# Designing a minibinder against an ArsR-family transcriptional regulator

The target is a bacterial DNA-binding transcriptional regulator of the ArsR family.

Target sequence: MPKRAGEESGSADAALDGVFHALSDPTRRQVVERLGQGPATTSDLARPFDMALPSFTQHLTVLERSGLVTSEKKGRVRTYRLATQPLERVDTWLAVQRTRWTRRLDQLDSLLYDLKEQQR

Starting binder: SHGEEELEAEIEEFLEEFERQFERVAERLKGVSPEAQKIFEKLVRMFREARAGGPEKFYKVFRELNDALDEVIDELRARKAAQ

The predicted pose of the binder on its target:
Amino acid sequence: MPKRAGEESGSADAALDGVFHALSDPTRRQVVERLGQGPATTSDLARPFDMALPSFTQHLTVLERSGLVTSEKKGRVRTYRLATQPLERVDTWLAVQRTRWTRRLDQLDSLLYDLKEQQR
Amino acid sequence: SHGEEELEAEIEEFLEEFERQFERVAERLKGVSPEAQKIFEKLVRMFREARAGGPEKFYKVFRELNDALDEVIDELRARKAAQ
Repeated sequence: MPKRAGEESGSADAALDGVFHALSDPTRRQVVERLGQGPATTSDLARPFDMALPSFTQHLTVLERSGLVTSEKKGRVRTYRLATQPLERVDTWLAVQRTRWTRRLDQLDSLLYDLKEQQR
Repeated sequence: SHGEEELEAEIEEFLEEFERQFERVAERLKGVSPEAQKIFEKLVRMFREARAGGPEKFYKVFRELNDALDEVIDELRARKAAQ
């Protein structure tokens, strides 16, 4: 579906940039993977990692700013949960790239076949 | 997609599928067009470096990868038209 390309294209690019940046770090990818299994507290998420808690919570801040996770505080406990829309945007982007590359590789195959026939 | 694990698997499958296809094309380009081969070898190097650098690096160079692929196609079309 076409939309006004200038505004939404720029905003969509910025959103994807943020998501891919957030997913660039192995620690953040493992956190997102764990949250795919259900909500978890800061302590639950930090437990597998050998790092100071303030350093770990910087990763959660990056994830939250990207929109990949949301959190809610009840008393002293903060619980994180995965937001699905940014992952759906990545999935959509991959599907577009897969279609484009499949089409281009089919074109290459056809051209290479034609050029080979001309050399005979 | 139903979550992070499925998306990560999808990204992995995408990368593996197209790396194999790029290797096949590189072999088929030998002896066809030196200009197209040069462009495609650059494309393959960019792809492998981006894959090794993780998802953000892959995403950042993806437009350049698309452009390089289109350049190879354009070069082969020009060579076909000249014959």

Nothing here was measured in a lab: the structures and the effects on binding are all computed predictions.

## The far end of helix 3 and the loop after helix 1

Step 1 combined two binder mutations, Gly31Asp in the loop after helix 1 and Gln83Thr in the tail after helix 3. Predicted consequence of the pair: preserved binding, so the best design so far stayed as it was. Gly31 had only grazed the target's Gln119, while Asp31 formed a hydrogen bond to it through its backbone. At the tail, Gln83 had rested against the target's Gln118, and Thr83 hydrogen-bonded to it instead. Swapping one polar contact for another probably changed little at this edge.

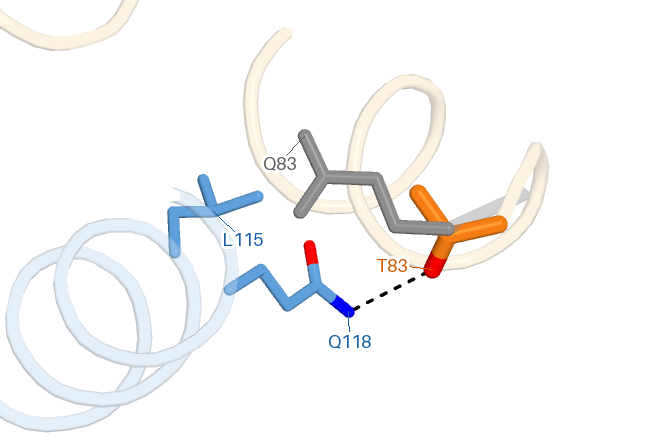
Close-up of Gln83Thr near the target's Leu115 and Gln118, with the old side chain in gray, the new one in orange and the target's residues in blue. These views use one predicted model apiece and draw its polar contacts as dashes; the text goes by what most predictions agree on, which may be fewer bonds.

Step 2 tried Gln83Ser alone. The short version for Gln83Ser: likely no change in binding, and it was not carried forward. Ser83 also replaced packing against the target's Gln118 with a hydrogen bond to the same residue. Ser is smaller than Gln but still polar, which probably explains why so little was lost.

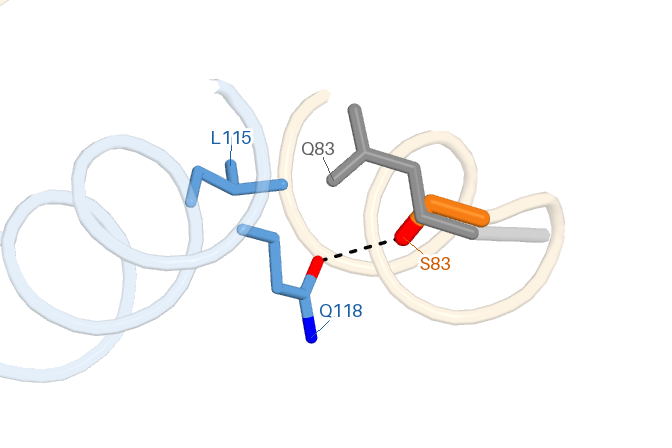
Close-up of Gln83Ser, with the target's Leu115 and Gln118 drawn.

Step 3 was Leu76Tyr, near the end of the binder's helix 3. The predicted effect of Leu76Tyr on binding was unfavorable, and the mutation was dropped. Leu76 had sat among four of the target's leucines, 108, 111, 112 and 115. Tyr76 kept only Leu112 and Leu115, and nearby the binder's Phe47 lost Trp101 and Lys80 lost its packing on Leu115. A likely reason is that a bulkier ring with a polar hydroxyl suits this all-leucine surface less well.

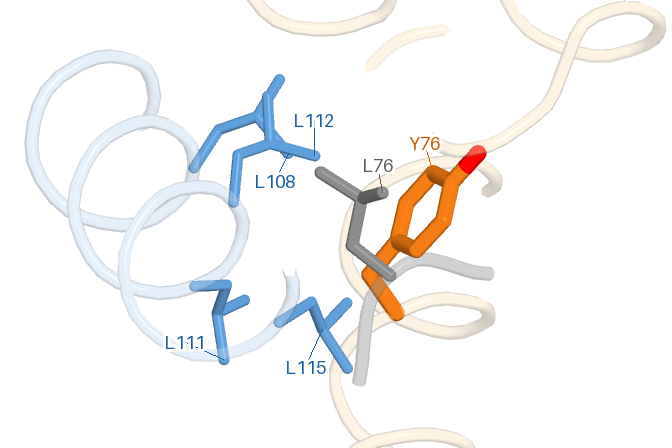
Close-up of Leu76Tyr, with the target's Leu108, Leu111, Leu112 and Leu115 drawn.

## Around the target's Leu112

Step 4 was Leu29Ile, at the end of the binder's helix 1. The predicted interface score for Leu29Ile was likely better than that of the best design so far, so Ile29 was carried forward. Both side chains packed against the target's Leu112. The one other gain was distant, where the binder's Glu4 now reached Leu23. Leu and Ile are equally greasy and the same size, so the contacts don't really explain the improvement.

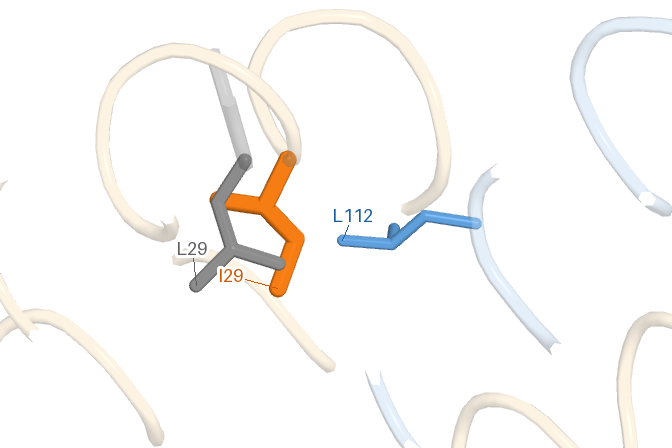
Close-up of Leu29Ile, with the target's Leu112 drawn.

Step 5 returned to position 76 with Leu76Met. With Leu76Met, predicted binding came out weaker than for the best design so far, which kept its Leu. Leu76 was now touching the target's Leu111, Leu112 and Leu115. Met76 held all three and added Leu108, so the contact list gives no reason for the loss. It's a useful reminder that more contacts don't guarantee a better prediction.

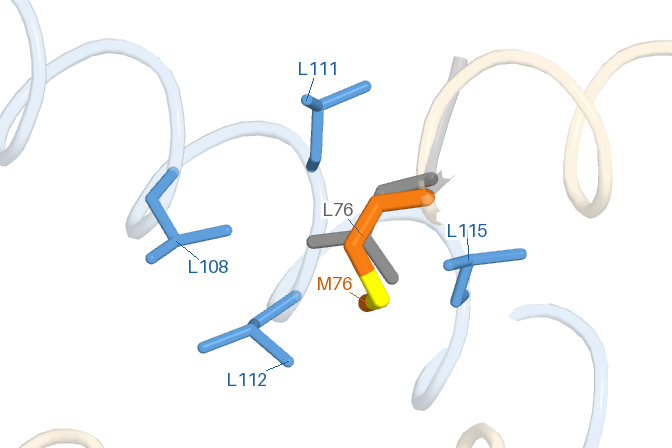
Close-up of Leu76Met, with the target's Leu108, Leu111, Leu112 and Leu115 drawn.

## The patch around the target's Trp101

Step 6 was Leu69Asp, midway along the binder's helix 3. Predicted consequence of Leu69Asp: weakened binding, and Leu69 stayed. Leu69 had packed on the target's Trp101 and Arg104. Asp69 still touched both and gained a salt bridge with Arg104, but the binder's Phe14 lost its contacts with Leu94 and Trp101. My inference is that putting a charge beside a large aromatic residue cost more than the new salt bridge repaid.

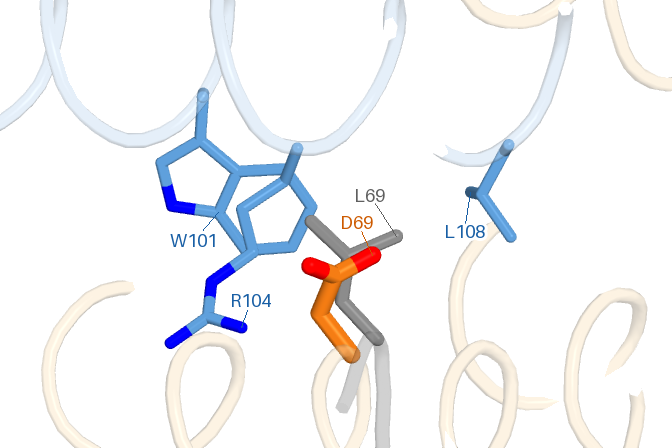
Close-up of Leu69Asp, with the target's Trp101, Arg104 and Leu108 drawn.

Step 7 paired Phe18Met on helix 1 with Phe62Leu on helix 3. The short version for the pair: likely no change in binding, so neither was kept. Phe18 had packed on the target's Arg98, Trp101, Thr102 and Leu105, and Met18 kept only Trp101 and Leu105. Leu62 held the same two residues as Phe62, Trp93 and Gln97. All four side chains are greasy, which may be why the pair was tolerated, though the two effects can't be separated.

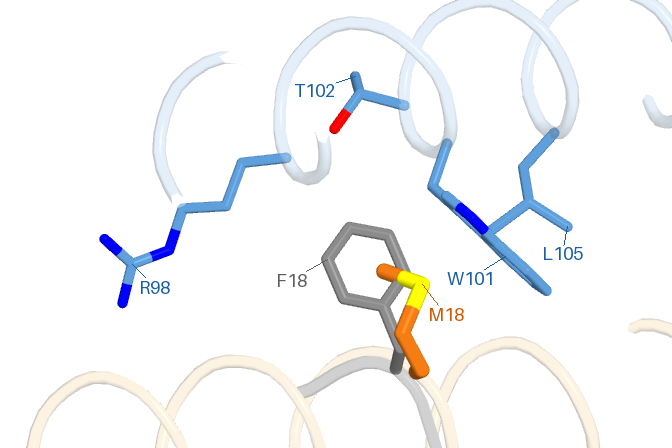
Close-up of Phe18Met, with the target's Arg98, Trp101, Thr102 and Leu105 drawn.

## The binder's N-terminus

Step 8 combined His2Ile, in the leading loop, with Glu4Val, at the start of helix 1. The predicted effect of the pair on binding was favorable, and both were carried forward. His2 had made no lasting contact, whereas Ile2 packed on the target's Leu87, Glu88 and Asp91. Glu4 had touched Leu23, Arg29 and Val32. Val4 kept those, added Glu33 and Leu87, and hydrogen-bonded to Glu33 through its backbone. Greasy side chains probably suit Leu87 and Val32 better, but the step doesn't show which mutation mattered more.

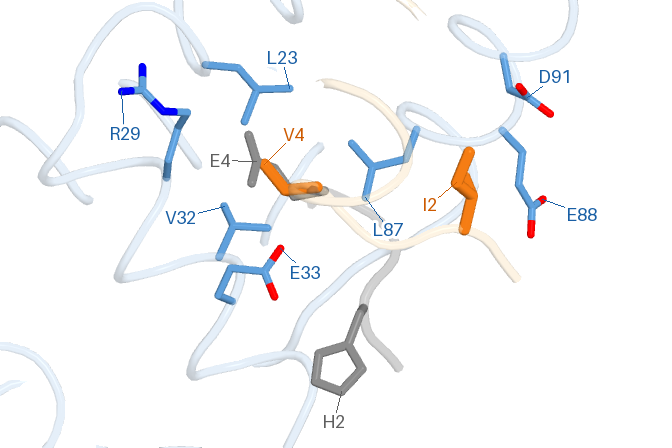
Close-up of His2Ile and Glu4Val, with the target's Leu23, Arg29, Val32, Glu33, Leu87, Glu88 and Asp91 drawn.

## The middle of helix 3

Step 9 was Ile73Val. The predicted interface score for Ile73Val was likely equal to that of the best design so far, which therefore kept Ile. Ile73 had packed on the target's Arg104, Gln107 and Leu108, while the slightly shorter Val73 touched only Leu108. Since both are greasy, the Leu108 contact may be the part that counts.

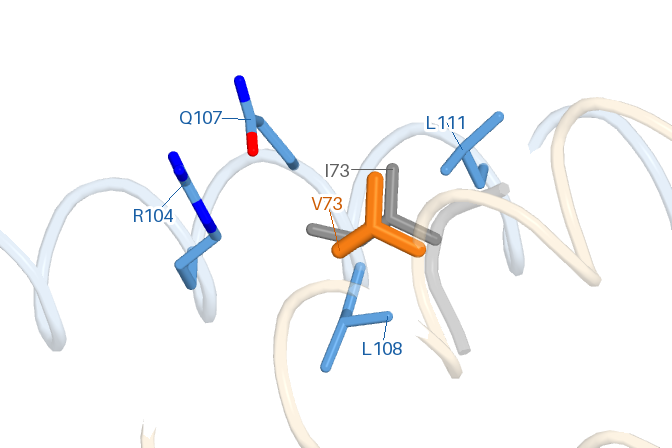
Close-up of Ile73Val, with the target's Arg104, Gln107, Leu108 and Leu111 drawn.

Step 10 went back to position 69 with Leu69Trp. With Leu69Trp, predicted binding came out far weaker than for the best design so far, and the mutation was rejected. Trp69 kept the target's Trp101 and Arg104 and added Leu105 and Leu108. Meanwhile the binder's Phe14, Phe47 and Phe58 all lost their contacts with Trp101. The likeliest reading is that the much larger side chain crowded out its neighbors.

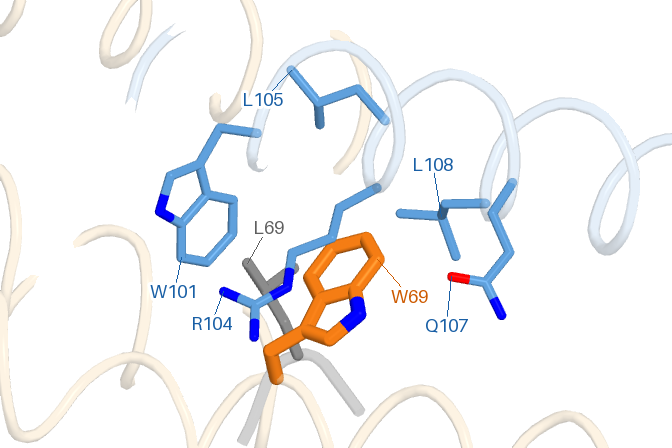
Close-up of Leu69Trp, with the target's Trp101, Arg104, Leu105, Gln107 and Leu108 drawn.

Step 11 joined Pro55Arg, in the loop before helix 3, with Leu65Phe, on that helix. Predicted consequence of the pair: weakened binding, so both were dropped. Pro55 had packed on the target's Phe20, and Arg55 held nothing steadily. Phe65 kept Leu65's contact with Trp101. Far away, the binder's Glu8 lost its salt bridge with Arg29. The lost Phe20 contact may have contributed, but the step can't say which mutation did the harm.

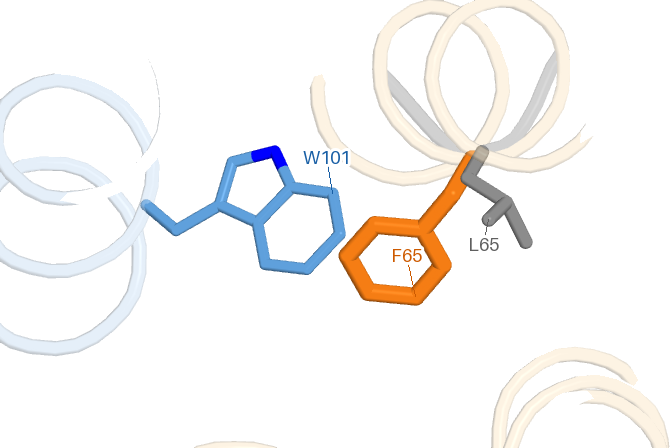
Close-up of Leu65Phe, with the target's Trp101 drawn.

## The loop before helix 3

Step 12 was Glu56Trp. The short version for Glu56Trp: likely better binding, and Trp56 was carried forward. Glu56 had packed on the target's Phe20, His21 and Ser24, with hydrogen bonds to the last two. Trp56 gave those bonds up and packed on Phe20, Leu23, Ser24 and Arg29. The binder's Val4 lost Leu23 and Pro55 lost Phe20, so the new side chain partly took over from its neighbors. A broad aromatic ring probably suits Phe20 and Leu23 better than a charged side chain does.

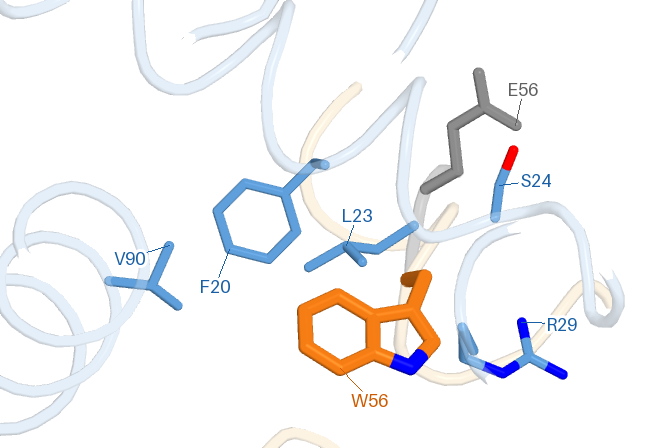
Close-up of Glu56Trp, with the old binder laid onto the new pose and the target's Phe20, Leu23, Ser24, Arg29 and Val90 drawn.

## Charged and polar positions on helix 1

Step 13 paired Gly3Ser, in the leading loop, with Arg28Val, near the end of helix 1. The predicted effect of the pair on binding was null, and the best design so far was unchanged. Ser3 only brushed the target's Glu33. Val28 lost Arg28's salt bridge with Asp109 but kept the packing on Leu112 and the backbone hydrogen bond to Lys116. Those remaining contacts may have been enough to hold binding level.

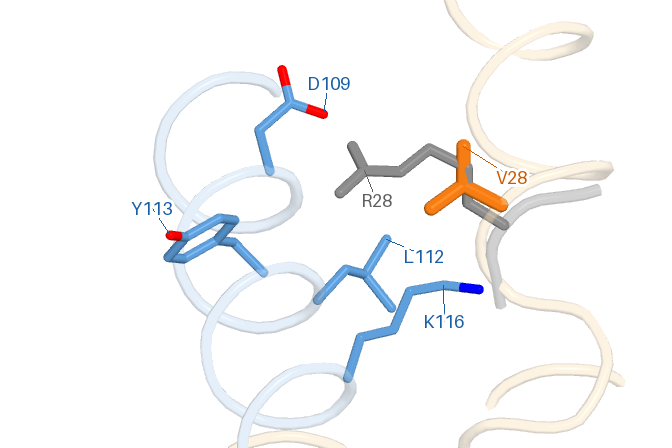
Close-up of Arg28Val, with the target's Asp109, Leu112, Tyr113 and Lys116 drawn.

Step 14 combined Glu17Lys on helix 1 with Asp67Ser on helix 3. The predicted interface score for the pair was likely equal to that of the best design so far, which stayed in place. Neither original residue held the target steadily. Lys17 just grazed Thr102, and Ser67 touched nothing. With so little contact before or after, a flat result is unsurprising.

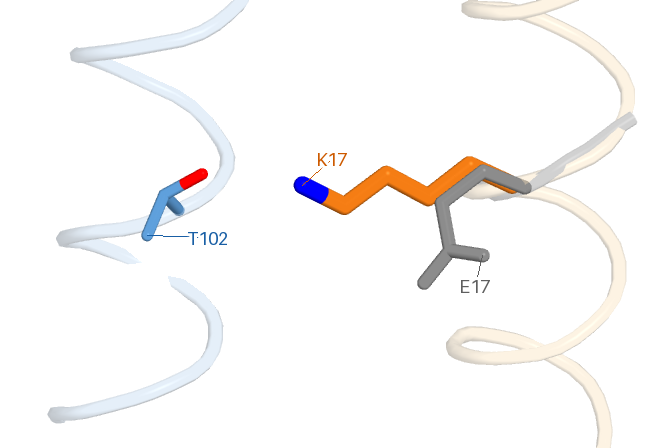
Close-up of Glu17Lys, with the target's Thr102 drawn.

Step 15 combined Glu8Gln on helix 1 with Ala50Leu on helix 2. With the pair, predicted binding came out about equal to the best design so far, and neither was adopted. Glu8 had formed a salt bridge with the target's Arg29, and Gln8 replaced it with a hydrogen bond. Position 50 met nothing on the target in either form. A polar partner for Arg29 may be sufficient here, with or without the full charge.

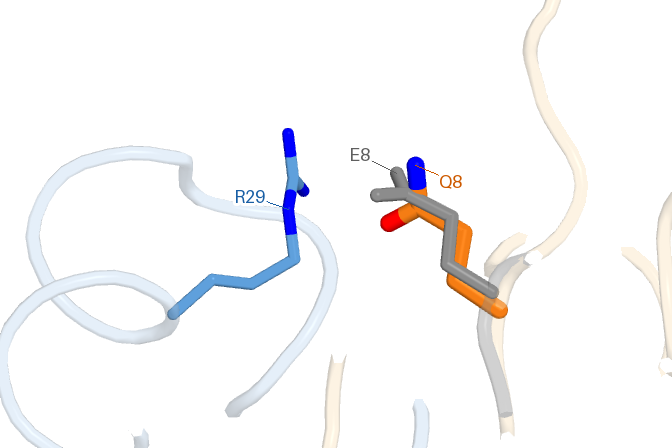
Close-up of Glu8Gln, with the target's Arg29 drawn.

## Back to Trp101 and Leu108

Step 16 was Leu65Arg, on helix 3. Predicted consequence of Leu65Arg: weakened binding, so Leu65 remained. Leu65 had packed on the target's Trp101, and Arg65 held nothing steadily. The binder's Phe14 also lost Trp101, as did Asn66 its hydrogen bond there. A charged side chain is probably a poor replacement for a greasy one beside this tryptophan.

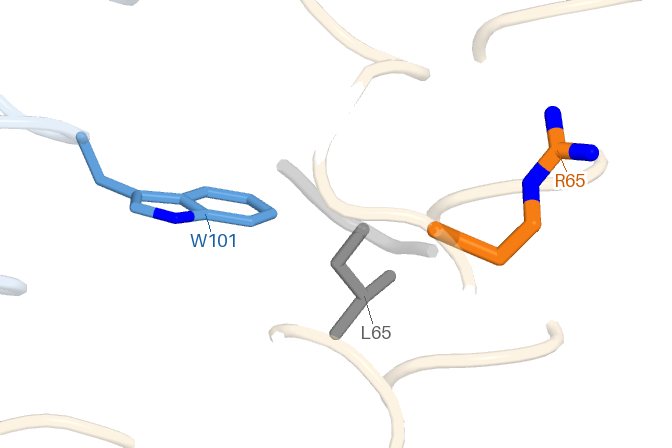
Close-up of Leu65Arg, with the target's Trp101 drawn.

Step 17 was Val25Gln, on helix 1. The short version for Val25Gln: likely no change in binding, and Val25 was retained. Val25 had lightly touched the target's Leu105, Leu108, Asp109 and Leu112, while Gln25 packed on Leu108 alone. The binder's Arg24 lost its salt bridge with Asp109, and Phe40 gained Leu108. Val25 held the target only loosely, so a polar replacement probably had little to disrupt.

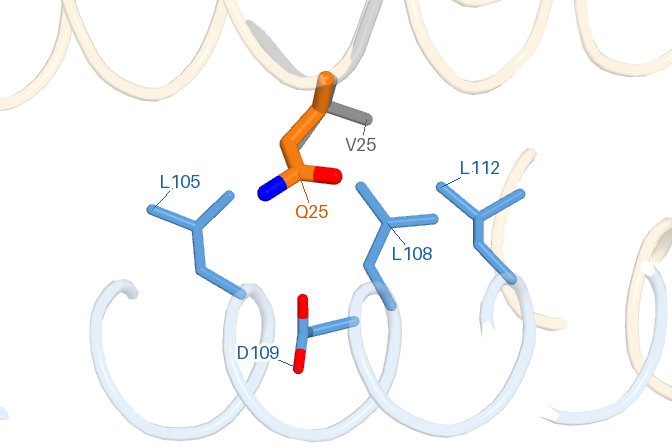
Close-up of Val25Gln, with the target's Leu105, Leu108, Asp109 and Leu112 drawn.

The overall best was therefore the design from step 12, carrying His2Ile, Glu4Val, Leu29Ile and Glu56Trp. Its predicted binding was far better than the starting design's.

Final binder: SIGVEELEAEIEEFLEEFERQFERVAERIKGVSPEAQKIFEKLVRMFREARAGGPWKFYKVFRELNDALDEVIDELRARKAAQ

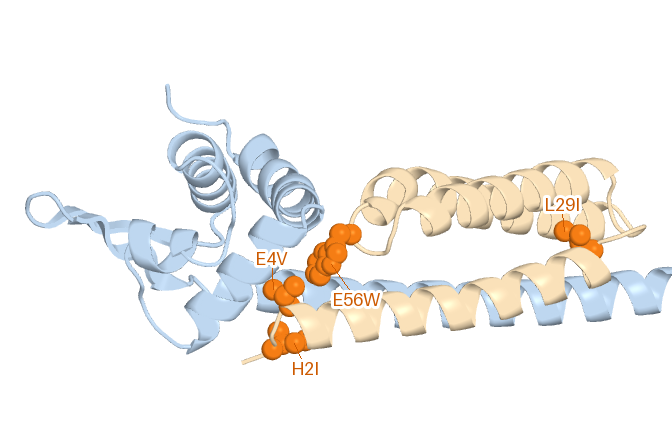
The whole final complex, with the target in pale blue, the binder in pale orange and the side chains that differ from the start as orange spheres.

## What this target wants from a binder

The predictions favor a greasy stripe along helix 3, facing the target's Trp101 and its leucines 108 to 115. Position 76 favored Leu over Tyr and Met. Position 69 favored Leu over both a charged Asp and a bulky Trp, with Trp much the worse. Position 65 favored Leu over Arg, while Phe remains unsettled because it was tried only alongside Pro55Arg. Position 73 accepted Ile or Val.

At the other end of the interface, the predictions favor Trp at position 56, against Phe20 and Leu23, and greasy residues at positions 2 and 4, near Leu87 and Val32. Those last two were tested only as a pair. Ile was favored over Leu at position 29, for reasons the contacts don't show.

Other positions looked forgiving. Position 83 took Gln, Thr or Ser, and position 25 took Val or Gln. Positions 8, 18, 28 and 62 also tolerated the changes tried, but always with a second mutation present, so that reading is less certain.

What the predictions advise against is charge at positions 65 and 69, extra bulk at 69, and judging a mutation by its own new contacts alone. Leu69Trp and Leu76Met both gained contacts and still ranked worse.